# Mutations in a minibinder directed at a DUF86 protein

Target, a DUF86 domain-containing protein from an unclassified Microbacterium: MTRAPRDRLLDMLASCDAIADHINRDDTDEGILFDALRMRLLEIGEAAKDLPTGLTDTEPEIPWSMIIRTRDRLAHHYFDTTHAIVFEAAHHEVPVLAQAVHRMLAVLDEA

Starting design, a 65-residue minibinder: MKISPEAYQAIEDFLESDPDDEDAFEALSENIDEVEYLAKRTKSYYAFAAKLVLQEYERRKRRRQ

Predicted complex (target, then binder):
């Protein structure tokens, strides 16, 4: 039995919010920032794992399988990922995902 | 530019591939223009995944030369 979908969405939002906080701080070493952002991306992929298709189908523009697969590459296989790719994801792709997760929570709350 | 299902599948397969997986490398090569478009033109996780894949693809291509 997996965790409840609402709890998974809330975990995803918490990680998205942490990413936003991390990138708005200018006093963090770049290596530490990269590691923190990488960890939050890992958490997002883990929380997205096993979300029910009825819920993910409400946001078909979000590549759910790729979110999970990039988590695997960040955790278990060392792609030689530049810091720039992770930083751009934090600034650009994560906010789009966060907006989608907010909509999915609203769907659950109104059901 | 509309991105084909084949291009999306090539990215997913490449993320799962080992460096010596010739089928994944060839599939990505056949779809490279669409993958580059995704990396530059979208703000979804497709762009993130495409960038990760392109960086590794260039490394594997150089090793094959």
């Amino acid at each position: 039995m997996t965790r409840a979908p609402r709890d998974r969405l809330l975990d995803m939002l918490a990680s998205c919010d942490a990413i936003a906080d991390h990138i708005n701080r200018d006093d963090t070493d770049e290596g530490i920032l990269f590691d923190a952002l990488r960890m939050r991306l890992l958490e997002i992929g883990e929380a997205a794992k096993d979300l029910p298709t009825g819920l993910t189908d409400t946001e078909p523009e979000i590549p759910w399988s790729m979110i999970i697969r990039t988590r695997d590459r960040l955790a278990h296989h060392y792609f030689d990922t530049t810091h720039a790719i992770v930083f751009e994801a934090a600034h650009h792709e994560v906010p789009v995902l966060a907006q989608a997760v907010h909509r999915m929570l609203a769907v659950l709350d109104e059901a | 530019m509309k991105i084909s299902p084949e291009a999306y599948q090539a990215i997913e397969d490449f993320l799962e591939s080992d460096p010596d997986d010739e089928d994944a490398f060839e599939a990505l090569s056949e779809n490279i223009d669409e993958v580059e478009y995704l990396a530059k033109r979208t703000k979804s996780y497709y762009a993130f995944a495409a960038k990760l894949v392109l960086q590794e693809y260039e490394r594997r291509k150089r090793r094959r030369q």

The site is mostly helical, with nonpolar residues such as the target's M66, I67, I85 and L97 bordered by the charged R69, R73, E88 and E93. The binder's first helix lies against target M66 and R69, while its third runs from target P63 to T81 and I85. All structures and binding changes described here come from a computational model, and none is measured.

## 1. Q55D

Q55D, in the binder's third helix, is predicted to strengthen binding relative to the starting design. Glutamine rests against target T81 and I85, whereas aspartate keeps I85 and forms a hydrogen bond with T82. Binder E56 also gains a salt bridge to target R73 and binder R59 a hydrogen bond to the backbone of target D80, although binder L15 and S17 lose backbone hydrogen bonds to R73. A short hydrogen-bond acceptor appears to suit this target loop. The variant becomes the running best.

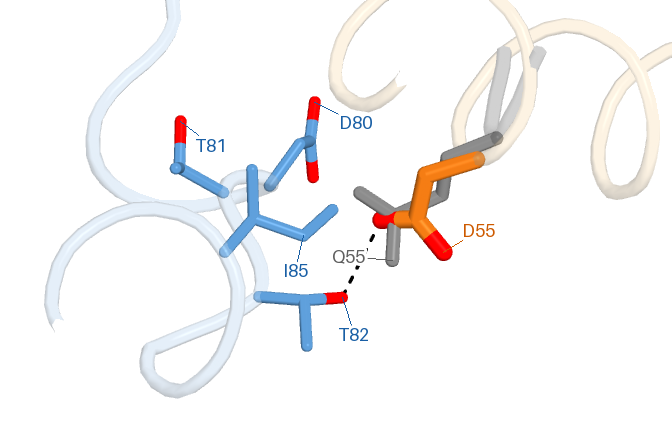
Q55D beside target D80, T81, T82 and I85, with the old side chain gray, the new one orange and the target's residues blue. Dashes in these pictures mark polar contacts in a single prediction; the text follows the consensus of the predictions, so the two can differ.

## 2. A49M

A49M is predicted to weaken binding sharply. The alanine, in the third helix, touches target M66, and with methionine the model cannot place the binder reliably. The longer side chain may simply not fit.

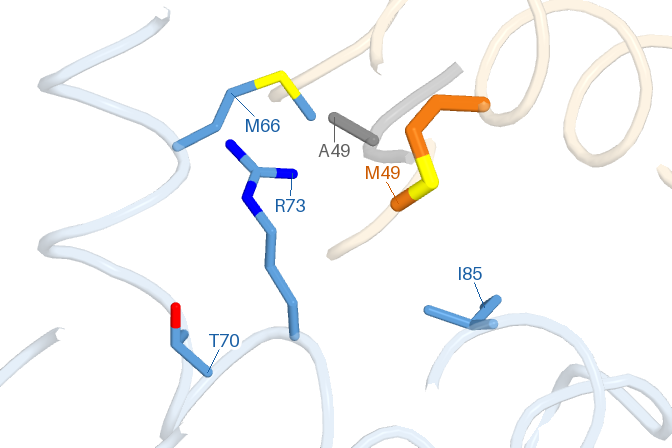
A49M with target M66, T70, R73 and I85.

## 3. Y46K

With Y46K, near the start of the third helix, binding is predicted to strengthen. Lysine contacts target P63 and M66 just as tyrosine does, and binder D55 gains a hydrogen bond to the backbone of target T82. The aromatic ring seems dispensable, and a positive charge may be favorable near target E61, though no salt bridge forms in this model. Y46K joins Q55D in the running best.

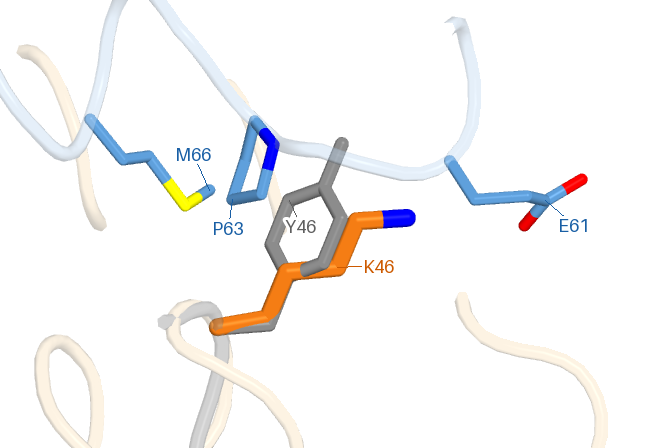
Y46K with target E61, P63 and M66.

## 4. D55Q

D55Q, which restores the original glutamine, is predicted to weaken binding greatly. Glutamine retains aspartate's hydrogen bonds to target T82 and its contact with I85, and also reaches T81 and the D80 backbone. These richer contacts do not explain the loss, but the result agrees with the first variant in favoring aspartate.

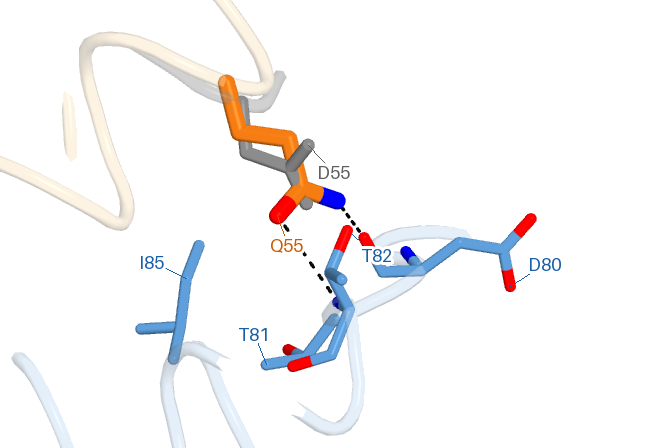
D55Q with target D80, T81, T82 and I85.

## 5. L52Y

A large predicted loss of binding follows L52Y. Leucine, midway along the third helix, sits against target T70 and I85, and the tyrosine variant yields no dependable complex. A rigid ring with a polar hydroxyl is probably hard to accommodate between these residues.

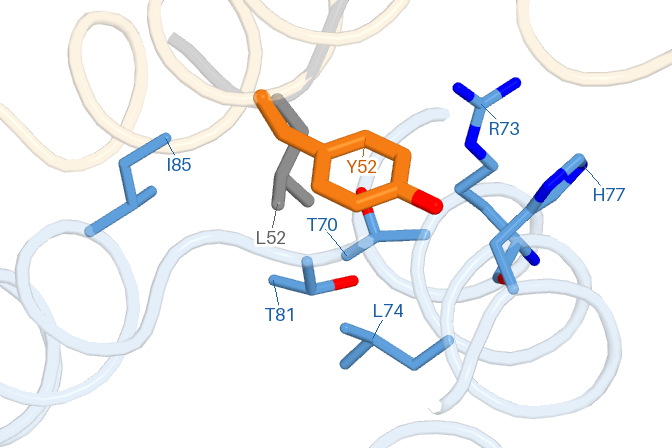
L52Y overlaid on the earlier design's pose, with target T70, R73, L74, H77, T81 and I85.

## 6. K43L

K43L, in the loop before the third helix, is predicted to weaken binding substantially. Leucine preserves the backbone hydrogen bond to target E93 and the contact with V96, and adds one with H92. The contacts leave the decline unexplained, though losing a positive charge near the acidic E93 could contribute.

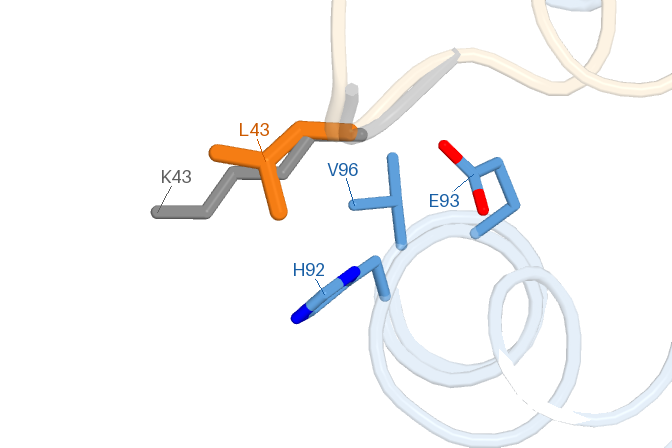
K43L with target H92, E93 and V96.

## 7. E56R

Reversing a third-helix charge with E56R is predicted to weaken binding. Glutamate forms a salt bridge with target R73, despite lying near the acidic D80, whereas arginine sets a positive charge against R73. Binder R59 also loses its hold on D80. Exchanging attraction for repulsion plausibly outweighs the packing gained elsewhere.

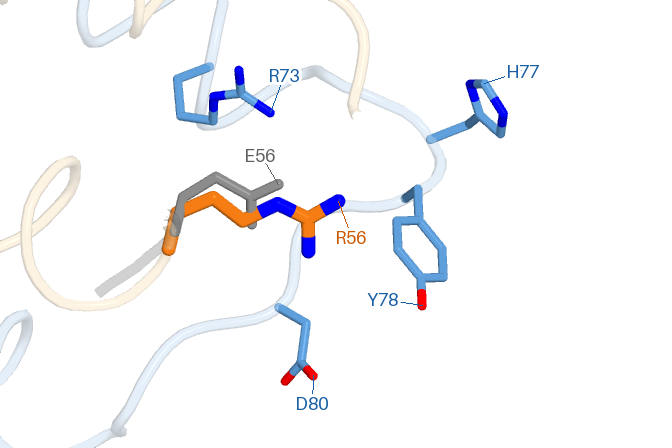
E56R with target R73, H77, Y78 and D80.

## 8. L15F

L15F, in the first helix, is predicted to weaken binding. Phenylalanine lies against target R69 and R73 as leucine does, but binder E12 no longer nestles against target M66 and R69. The larger ring may disturb how this helix sits.

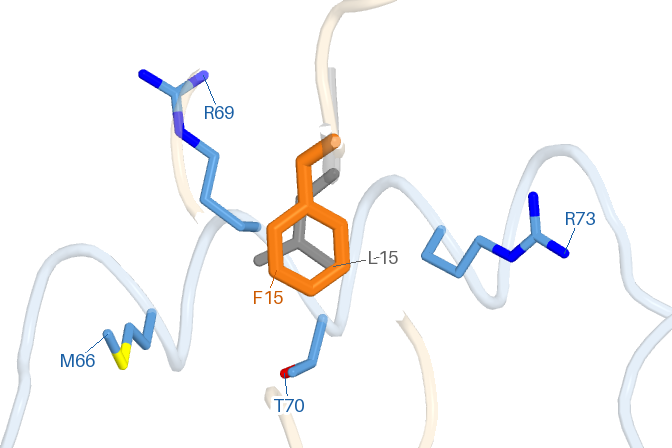
L15F with target M66, R69, T70 and R73.

## 9. A49L

The model predicts much weaker binding for A49L. Replacing the alanine that meets target M66 leaves the binder's placement uncertain, as methionine does. Both results suggest that there is little room here, even for hydrophobic side chains.

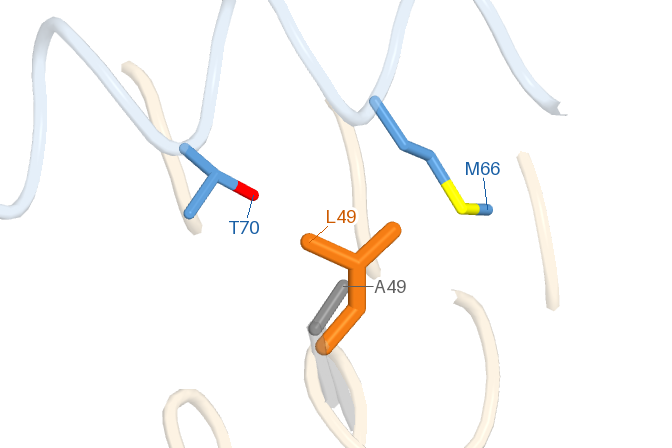
A49L overlaid on the earlier design's pose, with target M66 and T70.

## 10. E12W

E12W is predicted to weaken binding severely. This first-helix glutamate hydrogen-bonds to target S65, lies along M66 and R69, and forms a salt bridge with R69. Tryptophan gives no convincing bound arrangement, perhaps because its broad ring cannot occupy the space of a slender side chain.

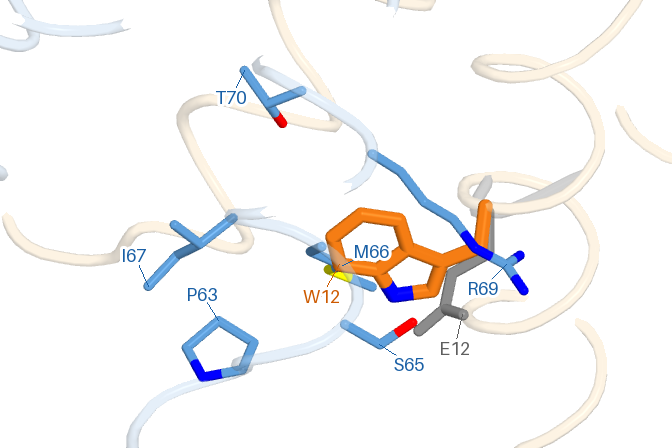
E12W overlaid on the earlier design's pose, with target P63, S65, M66, I67, R69 and T70.

## 11. D55L

Predicted binding is far weaker with D55L, and the model settles on no trustworthy complex. Leucine resembles aspartate in shape, but its side chain cannot hydrogen-bond to target T82. Glutamine can and still fares poorly, so the preference probably involves aspartate's combination of charge and short reach.

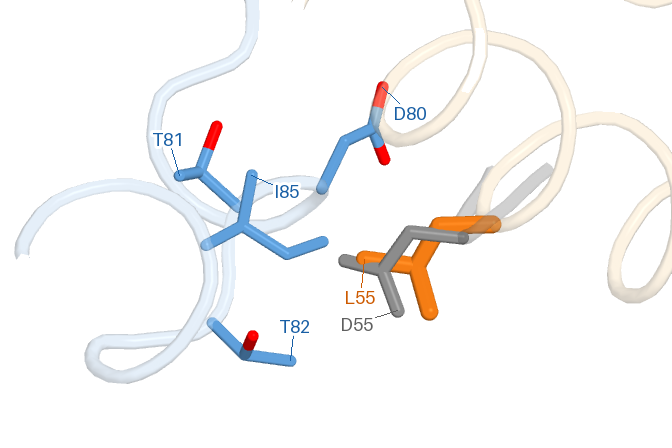
D55L with target D80, T81, T82 and I85.

## 12. A49P

A49P is predicted to strengthen binding greatly. Proline keeps alanine's contact with target M66, and the changes appear around it. Binder K46 leaves M66 and forms a salt bridge with target E61, while binder Y45 and A47 gain contact with target E93. Proline often disrupts helices, but here its compact ring may fit the tight space and favorably adjust the early part of the third helix. The running best now carries Q55D, Y46K and A49P.

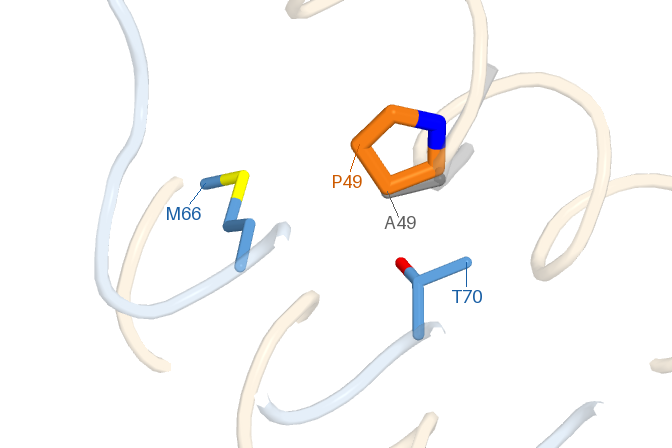
A49P with target M66 and T70.

## 13. P49F

P49F is predicted to weaken binding by a wide margin. Phenylalanine extends beyond target M66 to P63 and I67, but binder L15 shifts from target R69 and R73 to T70, and binder A47 loses target E93. As with methionine and leucine, bulk is the likely problem, here apparently displacing other parts of the interface.

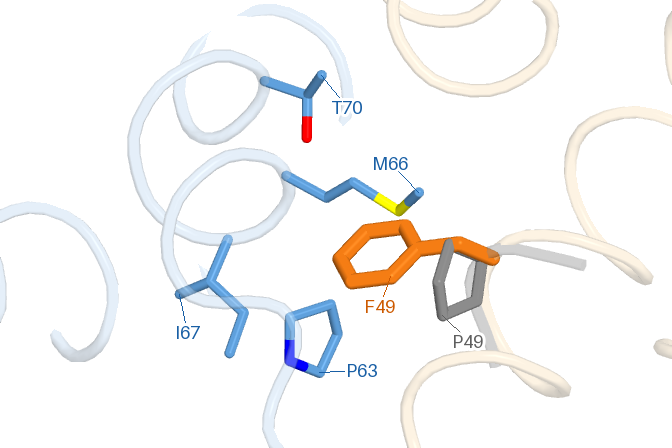
P49F with target P63, M66, I67 and T70.

## 14. E16A

E16A, at the end of the first helix, leaves predicted binding essentially unchanged. Alanine only grazes target R69, giving up glutamate's salt bridge, but it also removes a negative charge near target D72. These effects may cancel, or the salt bridge may contribute little. The running best keeps E16.

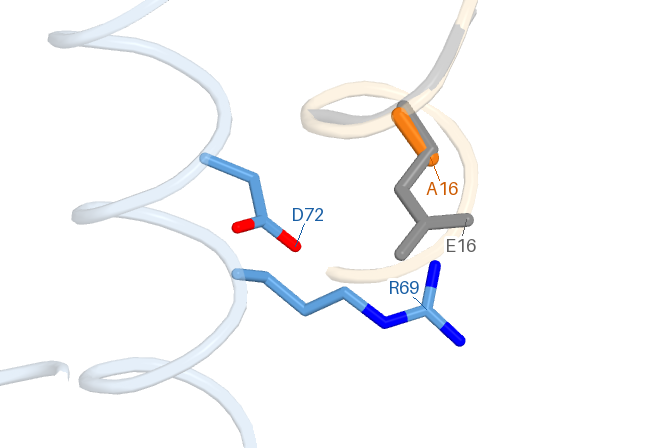
E16A with target R69 and D72.

## 15. I11F

I11F is predicted to weaken binding considerably. Isoleucine, in the first helix, leans on target M66, and the phenylalanine variant cannot be positioned with confidence. The ring may crowd M66 or upset the binder's own helix packing.

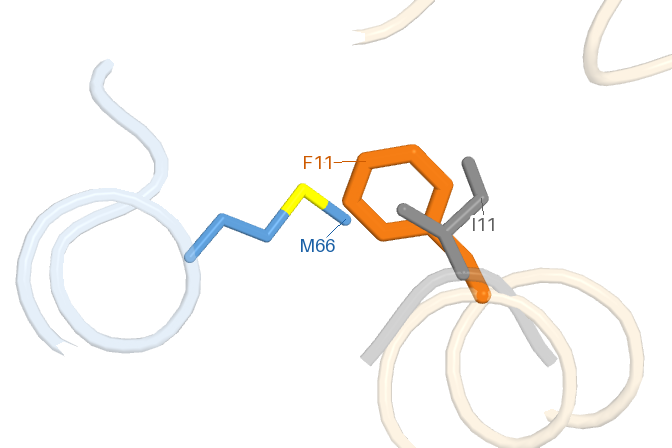
I11F overlaid on the earlier design's pose, with target M66.

## 16. L15T

For L15T, predicted binding falls steeply and no reliable binding mode emerges. Leucine lies against target R69 and R73, with a backbone hydrogen bond to R73. Threonine is shorter, more polar and less suited to a helix. Since phenylalanine also does worse, the position seems to favor a medium-sized aliphatic side chain.

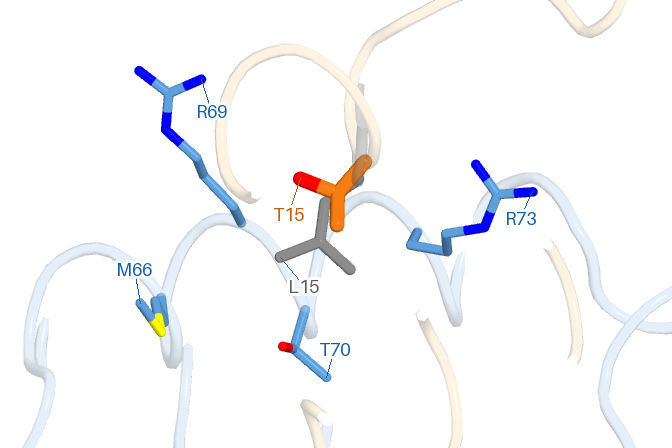
L15T overlaid on the earlier design's pose, with target M66, R69, T70 and R73.

## 17. E12M

E12M has little effect on predicted binding. Methionine lies along target S65, M66 and R69, losing glutamate's hydrogen bond to S65 and its salt bridge but adding a backbone hydrogen bond to R69. Binder Y8 takes up hydrogen bonding with S65. Set beside the tryptophan result, this suggests that a slim, flexible shape matters more here than charge. The mutation is not carried forward.

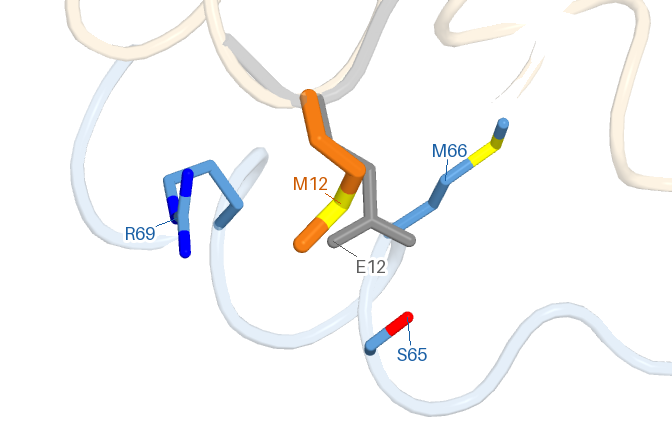
E12M with target S65, M66 and R69.

## Final design and what the target favors

The best design overall is variant 12, combining Y46K, A49P and Q55D. It has a confidently modelled interface and is predicted to bind much more strongly than the starting design.

Final sequence: MKISPEAYQAIEDFLESDPDDEDAFEALSENIDEVEYLAKRTKSYKAFPAKLVLDEYERRKRRRQ

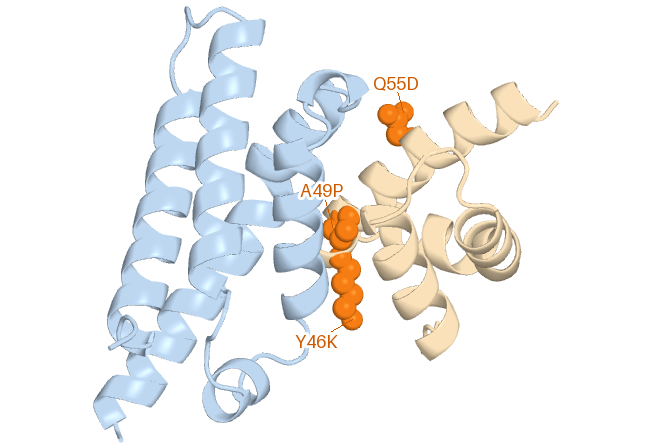
The final complex, with the target pale blue, the binder pale orange and the side chains that differ from the start as orange spheres.

The predictions favor a close fit around target M66. On the binder, that means a compact residue at position 49, preferably proline, with isoleucine at 11 and a slender glutamate or methionine at 12. Leucine is preferred at 15, against target R69 and R73, and at 52, against I85. Binder Y8, Y45 and F48 supply further packing and K51 pairs with target E88 and E93, but none of these is varied, so their importance is inferred from contacts alone.

Among the binder's polar positions, the predictions favor aspartate at 55 beside target T82, lysine at 46 near E61, lysine over leucine at 43, and glutamate over arginine at 56. The salt bridges from binder E12 and E16 each appear dispensable. The changes to avoid are added bulk at 11, 12, 15, 49 or 52, threonine at 15, loss of the aspartate at 55, and further positive charge facing target R73, even where a larger side chain would touch more of the target.